An aspartate sits in the histidine-proline-aspartate loop at this binding site, between helices that carry tyrosines and charged side chains. The target is the J domain of the chaperone DnaJ from Lactobacillus delbrueckii subsp. bulgaricus, and the binder is a 123-residue nanobody, numbered sequentially along its chain. All structures and outcomes here are computed, with no experiment behind them.

Target sequence: DYYDVLGVSRDASDAEISKAYRKLAKKYHPDLNHEAGAEEKYKEVNEAYEVLHDPQKRQQYDQFG

Starting binder: EVQLVESGGGLVKPGGSLRLSCAASGFTFSNFDIAWFRQAPGKEREFVSAIMPGGGTLYADSVKGRFTISRDNAKNSLYLQMNSLRAEDTAVYYCAARFLIRRGGNPEMLRVWGQGTLVTVSS

Predicted structure:
């Protein structure tokens, strides 16, 4: 669930989604974080953000997803 | 086709400043992690700075406080302002973009590199 990936509620505002994304993306950025699993987390976080920050994609995800 | 072209390199004295540019075609910077890397002679390519979707920035410790990354989404351009340059900053500087693709349903991070621009910091 993309909301779980970002650690926000399904009711999260666009601002809350953006804030959560920035925090997680910095934490797991693979060029600075070389821990096992960081690259996979970075992929998951970016995948979630791609859908949830776009109102049309978010609406489709909430309906079908 | 995705392409990145760096410019702005040159010879500069220690303590000087230089501004690098990276022009992109085939995609928009607002959708992907865009970064600067550098490679000094005989060394491995190293991370310098990145700007992420949503505007967050990252810097390697060696350049914090001296370098500033920025972007102009309307011009599809990435910039690196380099101040207080030192001899150890001498390198070929590369612009790189990272984006997510799906290969057989699996998300994969793909990176595209520019050709590089030479920065020489010397007396």
């Amino acid at each position: 669930d993309y909301y779980d990936v970002l650690g926000v509620s399904r009711d999260a505002s666009d601002a809350e989604i953006s804030k959560a994304y920035r925090k997680l993306a910095k934490k797991y950025h693979p060029d600075l974080n070389h821990e096992a699993g960081a690259e996979e987390k970075y992929k998951e976080v970016n995948e979630a953000y791609e859908v949830l920050h776009d109102p049309q994609k978010r609406q489709q995800y909430d309906q079908f997803g | 086709e995705v392409q990145l072209v760096e410019s702005g390199g040159g010879l500069v004295k220690p303590g000087g400043s230089l501004r690098l540019s990276c022009a992109a075609s085939g995609f928009t910077f607002s959708n992907f992690d865009i970064a600067w890397f550098r490679q000094a002679p005989g060394k491995e390519r190293e991370f310098v700075s990145a700007i992420m979707p949503g505007g967050g920035t990252l810097y390697a410790d060696s350049v914090k406080g001296r370098f500033t990354i920025s972007r102009d989404n309307a011009k599809n351009s990435l910039y690196l302002q380099m101040n207080s340059l030192r001899a150890e900053d001498t390198a070929v500087y590369y612009c790189a973009a990272r984006f997510l693709i799906r290969r057989g349903g699996n998300p994969e991070m793909l990176r595209v590199w520019g050709q590089g621009t030479l920065v020489t910091v010397s007396s």

In the starting model, that aspartate, target D31, forms salt bridges with binder R98 and R111 in CDR3 and lies against framework residues F37 and F47. Binder D33 in CDR1 hydrogen-bonds to target H29 and Y42. CDR2 faces the target helix bearing R22 and K26, while CDR3 reaches the one bearing K43 and E47. Each trial starts from the baseline, the best design so far.

Trial 1. Edited by D33→F, M52→L and G56→Y, the binder is predicted to bind far less strongly. No reliable pose emerges. Phenylalanine cannot make the hydrogen bonds that D33 offers target H29 and Y42, a plausible cause, although the two CDR2 substitutions may contribute.

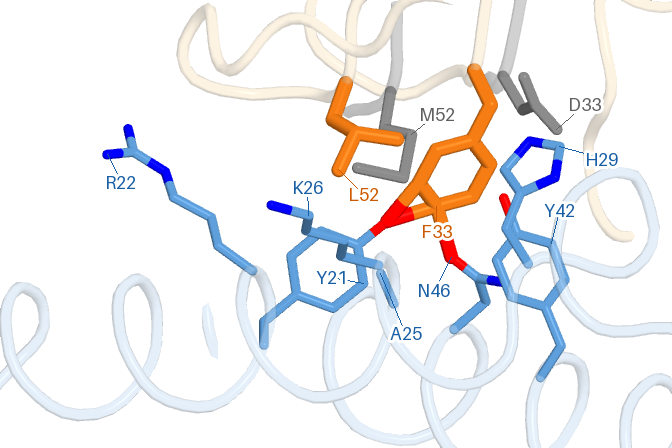
M52→L and D33→F near target A25, H29 and Y42, with old side chains gray, new ones orange and target residues blue. Throughout, dashed lines are the polar contacts of just the one model drawn; the text goes by what most predictions agree on, which may be fewer bonds.

Trial 2. With L100→V and E108→D in CDR3, the modelled binder holds the target less firmly. In the baseline, L100 rests against target E47 and E108 grazes target K43. The shorter replacements may reach that helix poorly, but their placement is uncertain.

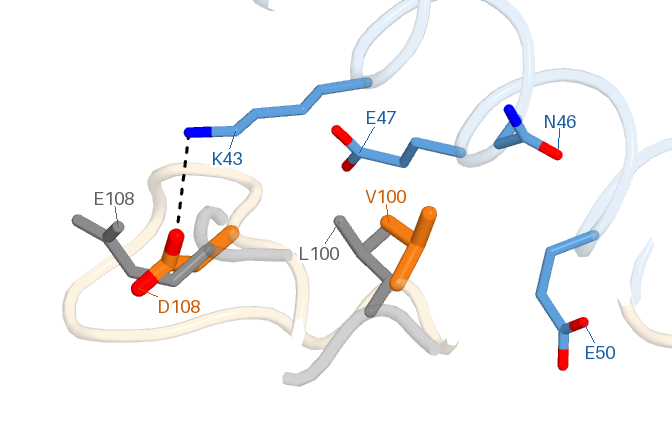
L100→V and E108→D near target K43, N46 and E47.

Trial 3. G56→D, set against the baseline, computes as equivalent. This CDR2 glycine has no lasting contact, whereas aspartate forms a salt bridge with target R22. The cost of stripping water from the charges may cancel the gain, and the substitution is not kept.

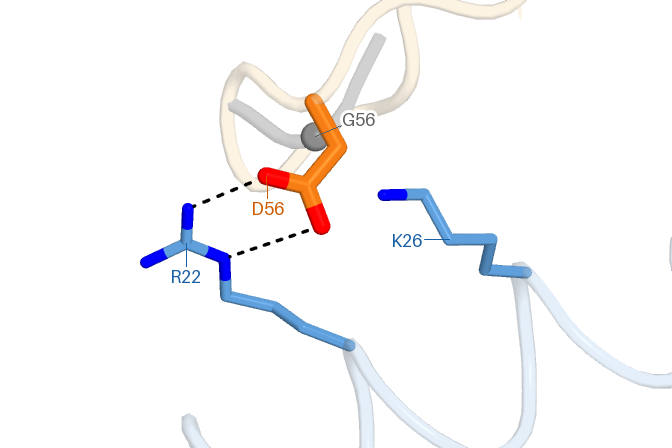
G56→D near target R22 and K26.

Trial 4. In the R98→N and R111→S variant, the predicted hold on the target is far weaker. Both arginines that pair with target D31 give way to short, neutral side chains, and the model finds no dependable pose. Charge pairing here probably matters, though neither arginine is tested alone.

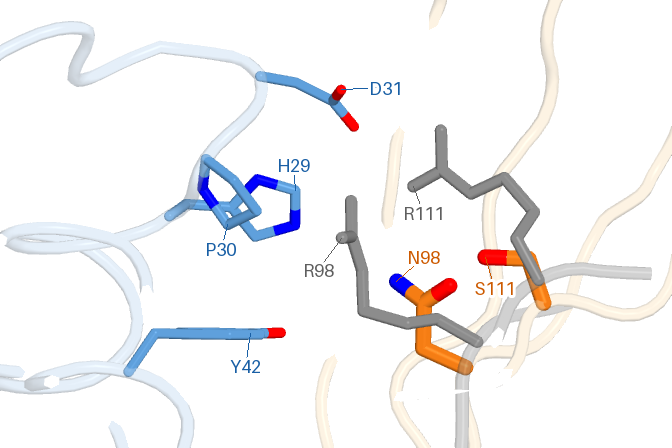
R98→N and R111→S near target P30, D31 and Y42.

Trial 5. If A50→S, L58→D and M109→V are made, binding is expected to be severely compromised. Binder A50 only brushes the target, but L58 in CDR2 lies against target K26, H29 and L32, and M109 in CDR3 against target Y42 and K43. Losing nonpolar packing could explain why the variant has no settled pose.

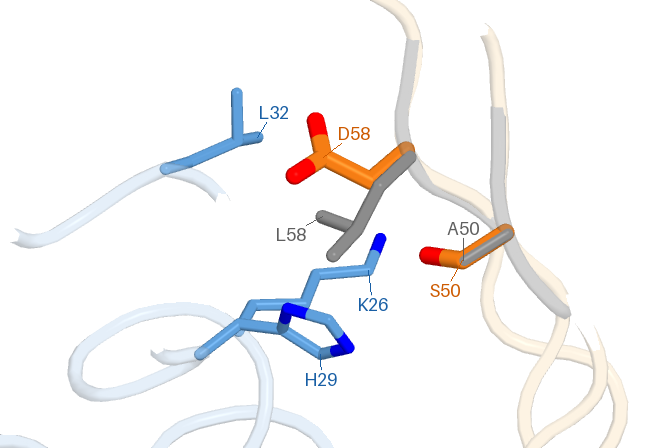
L58→D and A50→S, laid onto the earlier design's pose, near target K26, H29 and L32.

Trial 6. Predicted affinity for the T57→Y variant stays about the same. The CDR2 threonine skims target K26, while tyrosine finds no steady partner, and binder P53 loses contact with target Y21. The starting design remains the baseline.

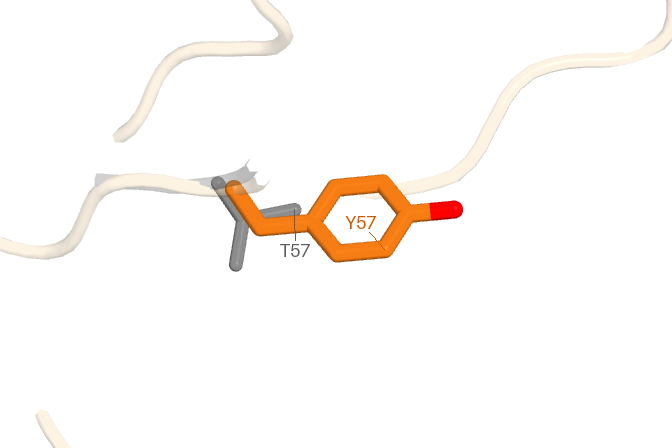
T57→Y, with no target residue close enough to be drawn.

Trial 7. Edited by P107→I, the binder is predicted to bind more strongly. The CDR3 proline hardly reaches target K43 and E47, whereas isoleucine packs against both and makes a backbone hydrogen bond to K43. Replacing proline frees a backbone NH and relaxes the loop's geometry, which may permit the closer fit. Binder M109 also gains target P30 and E39, while binder L100 leaves target E47. This becomes the baseline.

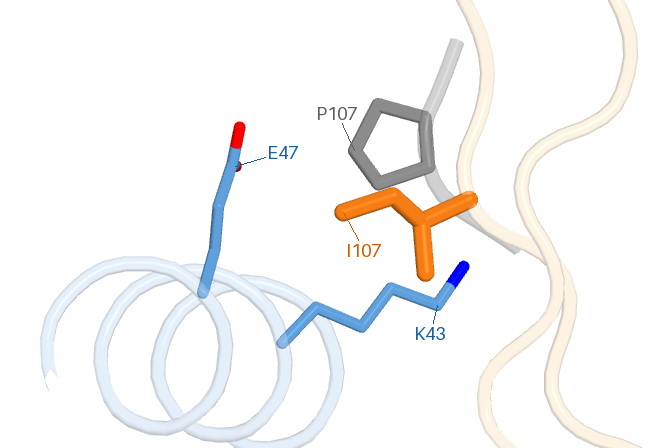
P107→I near target K43 and E47.

Trial 8. With L58→Y, the modelled binder holds the target less firmly. Leucine fits against target K26, H29 and L32, but the tyrosine variant cannot be placed with confidence. A longer, flat side chain may suit that spot poorly.

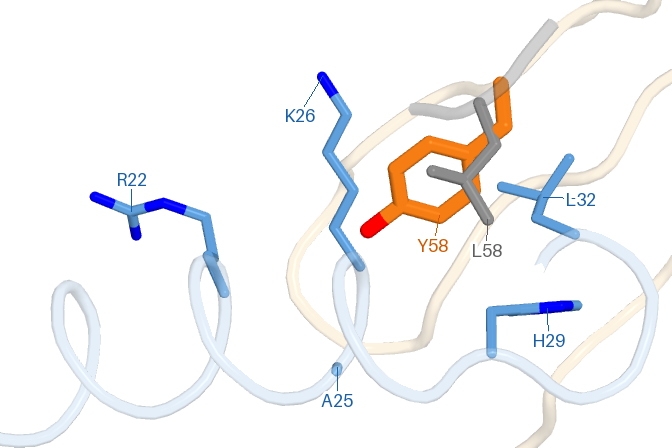
L58→Y near target K26, H29 and L32.

Trial 9. M52→L with L100→F computes as better than the baseline. Binder residue 100, by now resting on target N46, extends to Y42 and K43 as phenylalanine. Binder residue 52 keeps target A25 but loses K26 and H29, and binder R98 and M109 lose target P30. The ring's broader packing is a plausible source of the gain, but it is not isolated. Both substitutions carry forward.

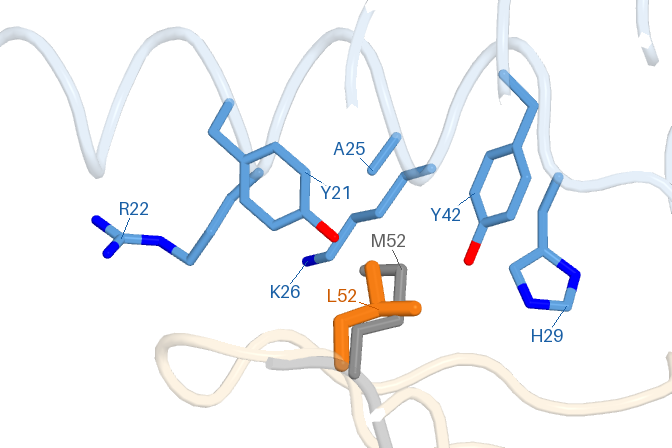
M52→L near target A25, K26 and H29.

Trial 10. In the E108→Q variant, the predicted hold is essentially unchanged. Either side chain only grazes target K43, so the charge seems to matter little. The baseline keeps glutamate.

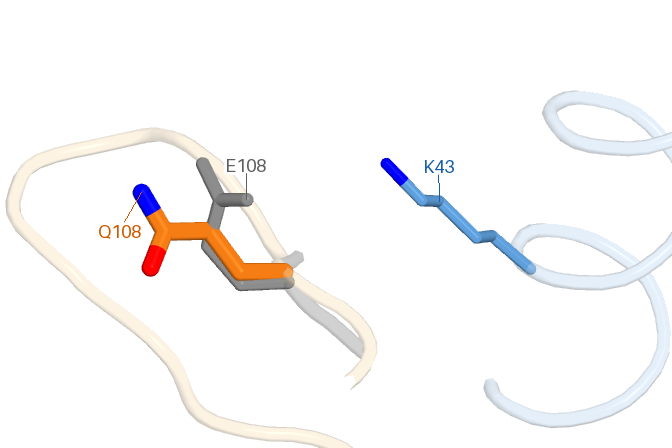
E108→Q near target K43.

Trial 11. If I107→W and M109→N are made, binding is expected to suffer badly. Tryptophan hydrogen-bonds to target E47 and reaches E50, but gives up the packing and backbone bond to K43. Asparagine scarcely meets target E39, Y42 and K43, which methionine covers, and binder F100 shifts from target Y42 to E47. The new contacts apparently cannot replace those around target Y42 and K43.

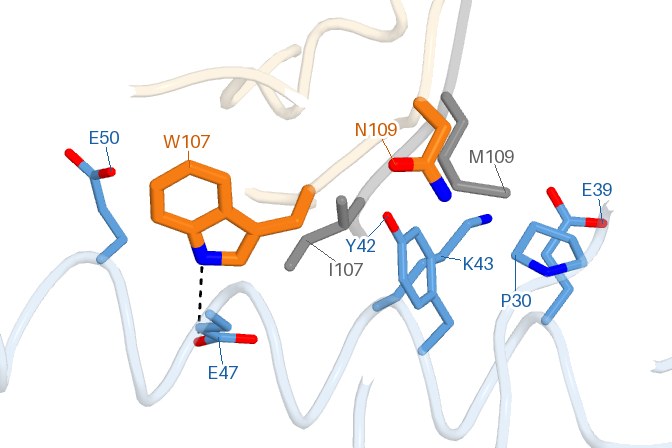
I107→W and M109→N near target Y42, K43, E47 and E50.

Trial 12. Predicted affinity for the L52→W and R102→N variant goes down sharply. Asparagine removes the CDR3 salt bridge to target E47, and tryptophan may crowd target A25, where leucine sits. Either could be responsible, and there is no trustworthy pose to inspect.

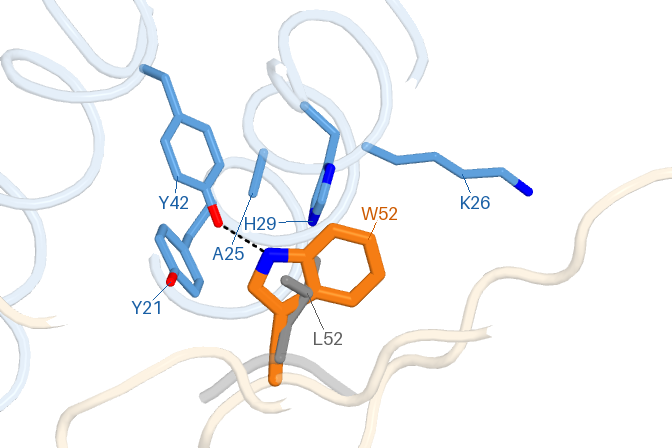
L52→W near target Y21, A25 and H29.

Trial 13. Edited by L58→G, R98→V and E108→L, the binder is predicted to bind far less strongly. Glycine retains only a faint contact with target L32, valine loses the salt bridge to target D31, and the new leucine has no steady partner. Binder D33 and M109 also lose packing on target H29 and K43, respectively. Gains elsewhere, including a backbone hydrogen bond from binder T57 to target K26, seem too small to compensate.

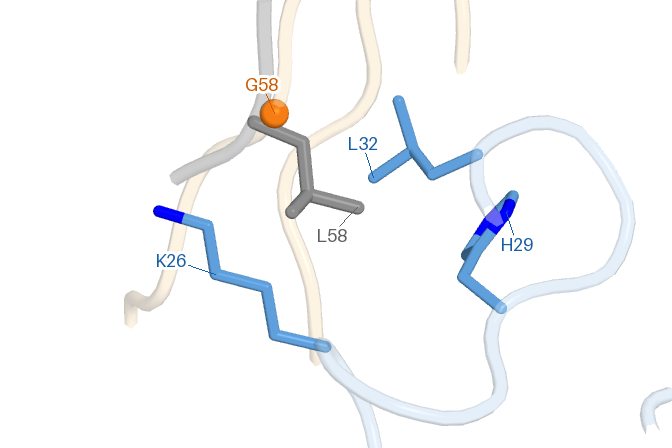
L58→G near target K26, H29 and L32.

Trial 14. With D33→E and G54→A, the modelled binder holds the target more firmly. Glutamate preserves the hydrogen bonds to target H29 and Y42, despite lying near the like charge of D31. In CDR2, where glycine makes only glancing contact, alanine packs against target Y21, R22 and Y49 and forms a backbone hydrogen bond to R22. Its methyl may fill a small gap, though the credit belongs to the pair. Both enter the baseline.

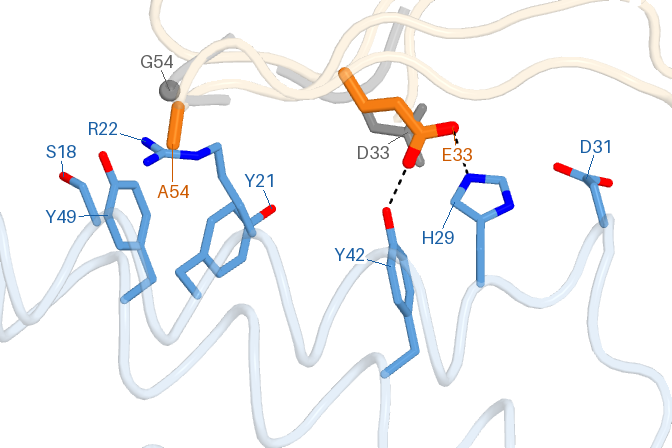
D33→E and G54→A near target Y21, R22, H29, Y42 and Y49.

Trial 15. I107→Y, set against the baseline, computes as equivalent. Tyrosine still lies on target K43 and E47, adds N46 and hydrogen-bonds to E50. However, the backbone bond to target K43 disappears, and binder A54 loses target Y49. The trade appears even, and isoleucine stays.

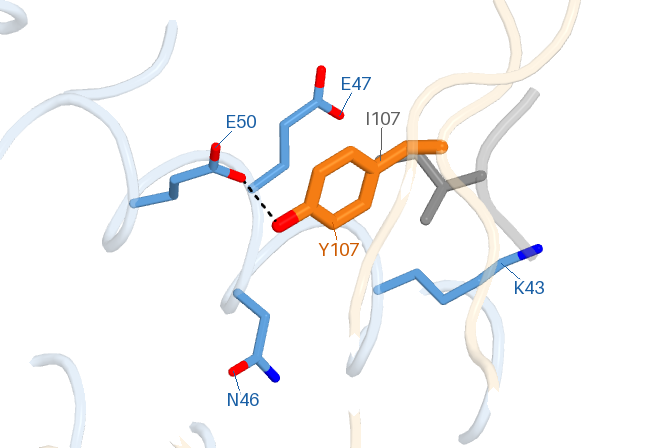
I107→Y near target K43, N46, E47 and E50.

Trial 16. In the E33→Y and I107→D variant, the predicted hold is far weaker. Tyrosine replaces the carboxylate that bonds to target H29 and Y42, while aspartate puts negative charge where isoleucine meets target E47. Both are plausible liabilities, but the pose is unresolved.

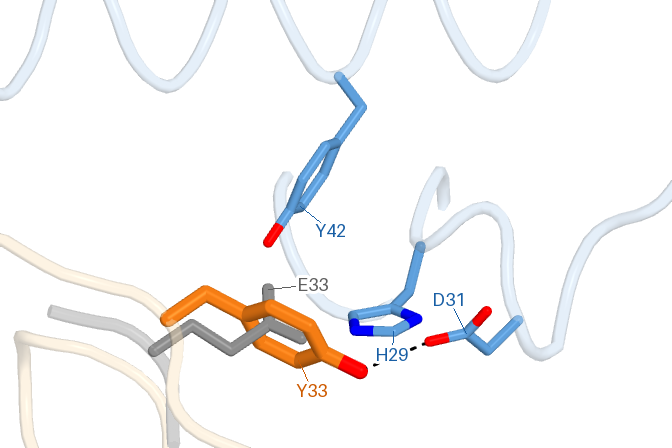
E33→Y near target H29, D31 and Y42.

Trial 17. If L58→W is made, binding is expected to be severely compromised. Tryptophan keeps leucine's contacts with target K26, H29 and L32 and adds A25, while binder L52 gains target Y21 and R22. The contacts do not explain the loss, although the earlier tyrosine result also suggests that large rings fit poorly here.

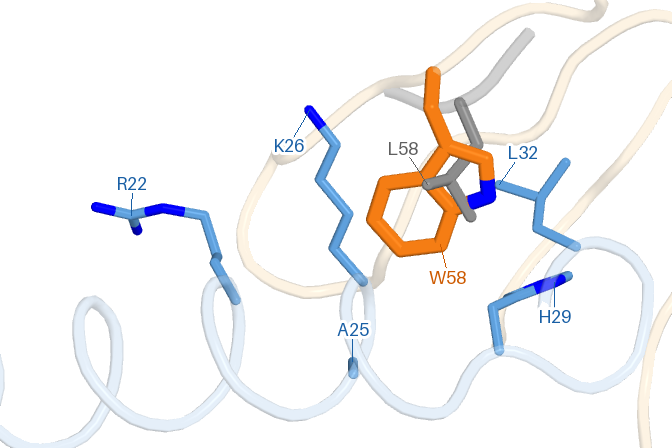
L58→W near target A25, K26, H29 and L32.

Trial 18. Predicted affinity for the E33→V, R98→M and I107→W variant falls steeply. No convincing pose is found. Valine and methionine cannot supply the hydrogen bonds to target H29 and Y42 or the salt bridge to D31, and tryptophan may disturb the fit at target K43.

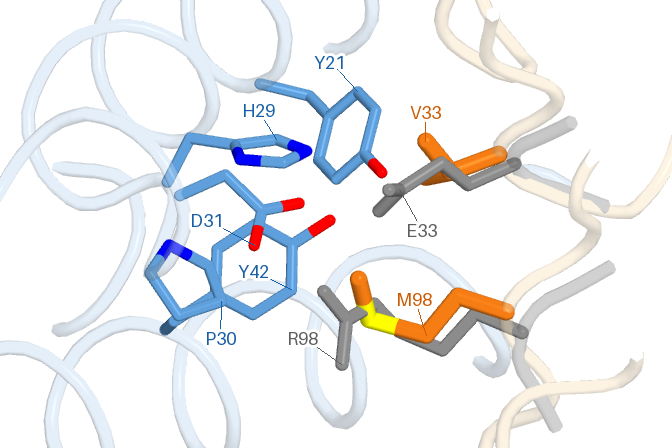
R98→M and E33→V near target H29, D31 and Y42.

Trial 19. Edited by F29→L, G55→D and G56→A, the binder is predicted to bind more strongly. Alanine settles against target R22 and K26, which glycine only skims, while binder L52 regains target H29 and binder P53 gains target Y49. Binder L29 in CDR1 and D55 in CDR2 make no steady contact, but could influence loop shape. All three are kept.

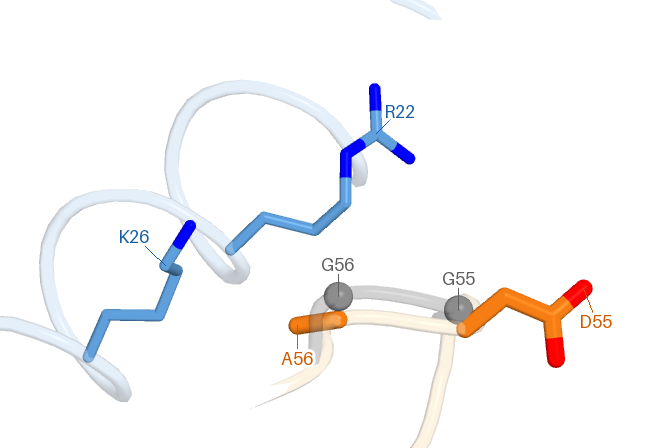
G56→A and G55→D near target R22 and K26.

This last baseline is the best design overall, predicted to be far better than the start, with a confidently modelled interface. It carries F29→L, D33→E, M52→L, G54→A, G55→D, G56→A, L100→F and P107→I.

Final binder: EVQLVESGGGLVKPGGSLRLSCAASGFTLSNFEIAWFRQAPGKEREFVSAILPADATLYADSVKGRFTISRDNAKNSLYLQMNSLRAEDTAVYYCAARFFIRRGGNIEMLRVWGQGTLVTVSS

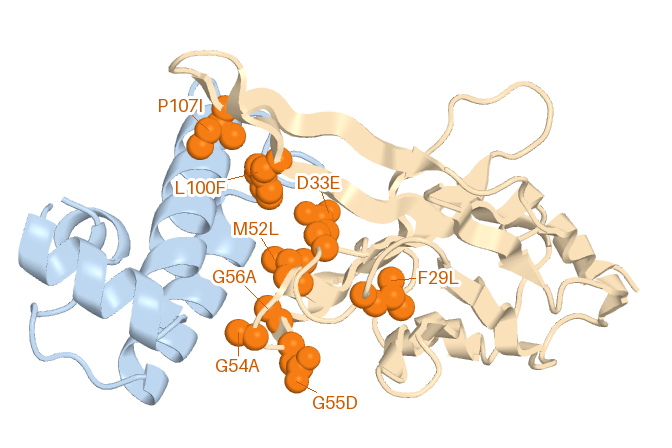
The final complex, with the target pale blue, the binder pale orange and side chains that differ from the start as orange spheres.

The predictions favor a polar center: binder R98 and R111 pairing with target D31, framework F37 and F47 packed alongside, and an acidic residue at binder position 33 bonding to target H29 and Y42. Along the target's K43 helix, they favor nonpolar packing from binder F100, M109 and I107, where tyrosine does about as well as isoleucine, with binder R102 retained opposite target E47. In CDR2 they favor small alanines at 54 and 56 against target R22, and leucine at 58 against target K26, H29 and L32.

They disfavor tyrosine or tryptophan at binder position 58 and, on the evidence of combined substitutions, removing the central charges or shortening binder residues 58 and 109. An extra salt bridge at the edge, or a longer list of contacts, does not by itself improve predicted binding.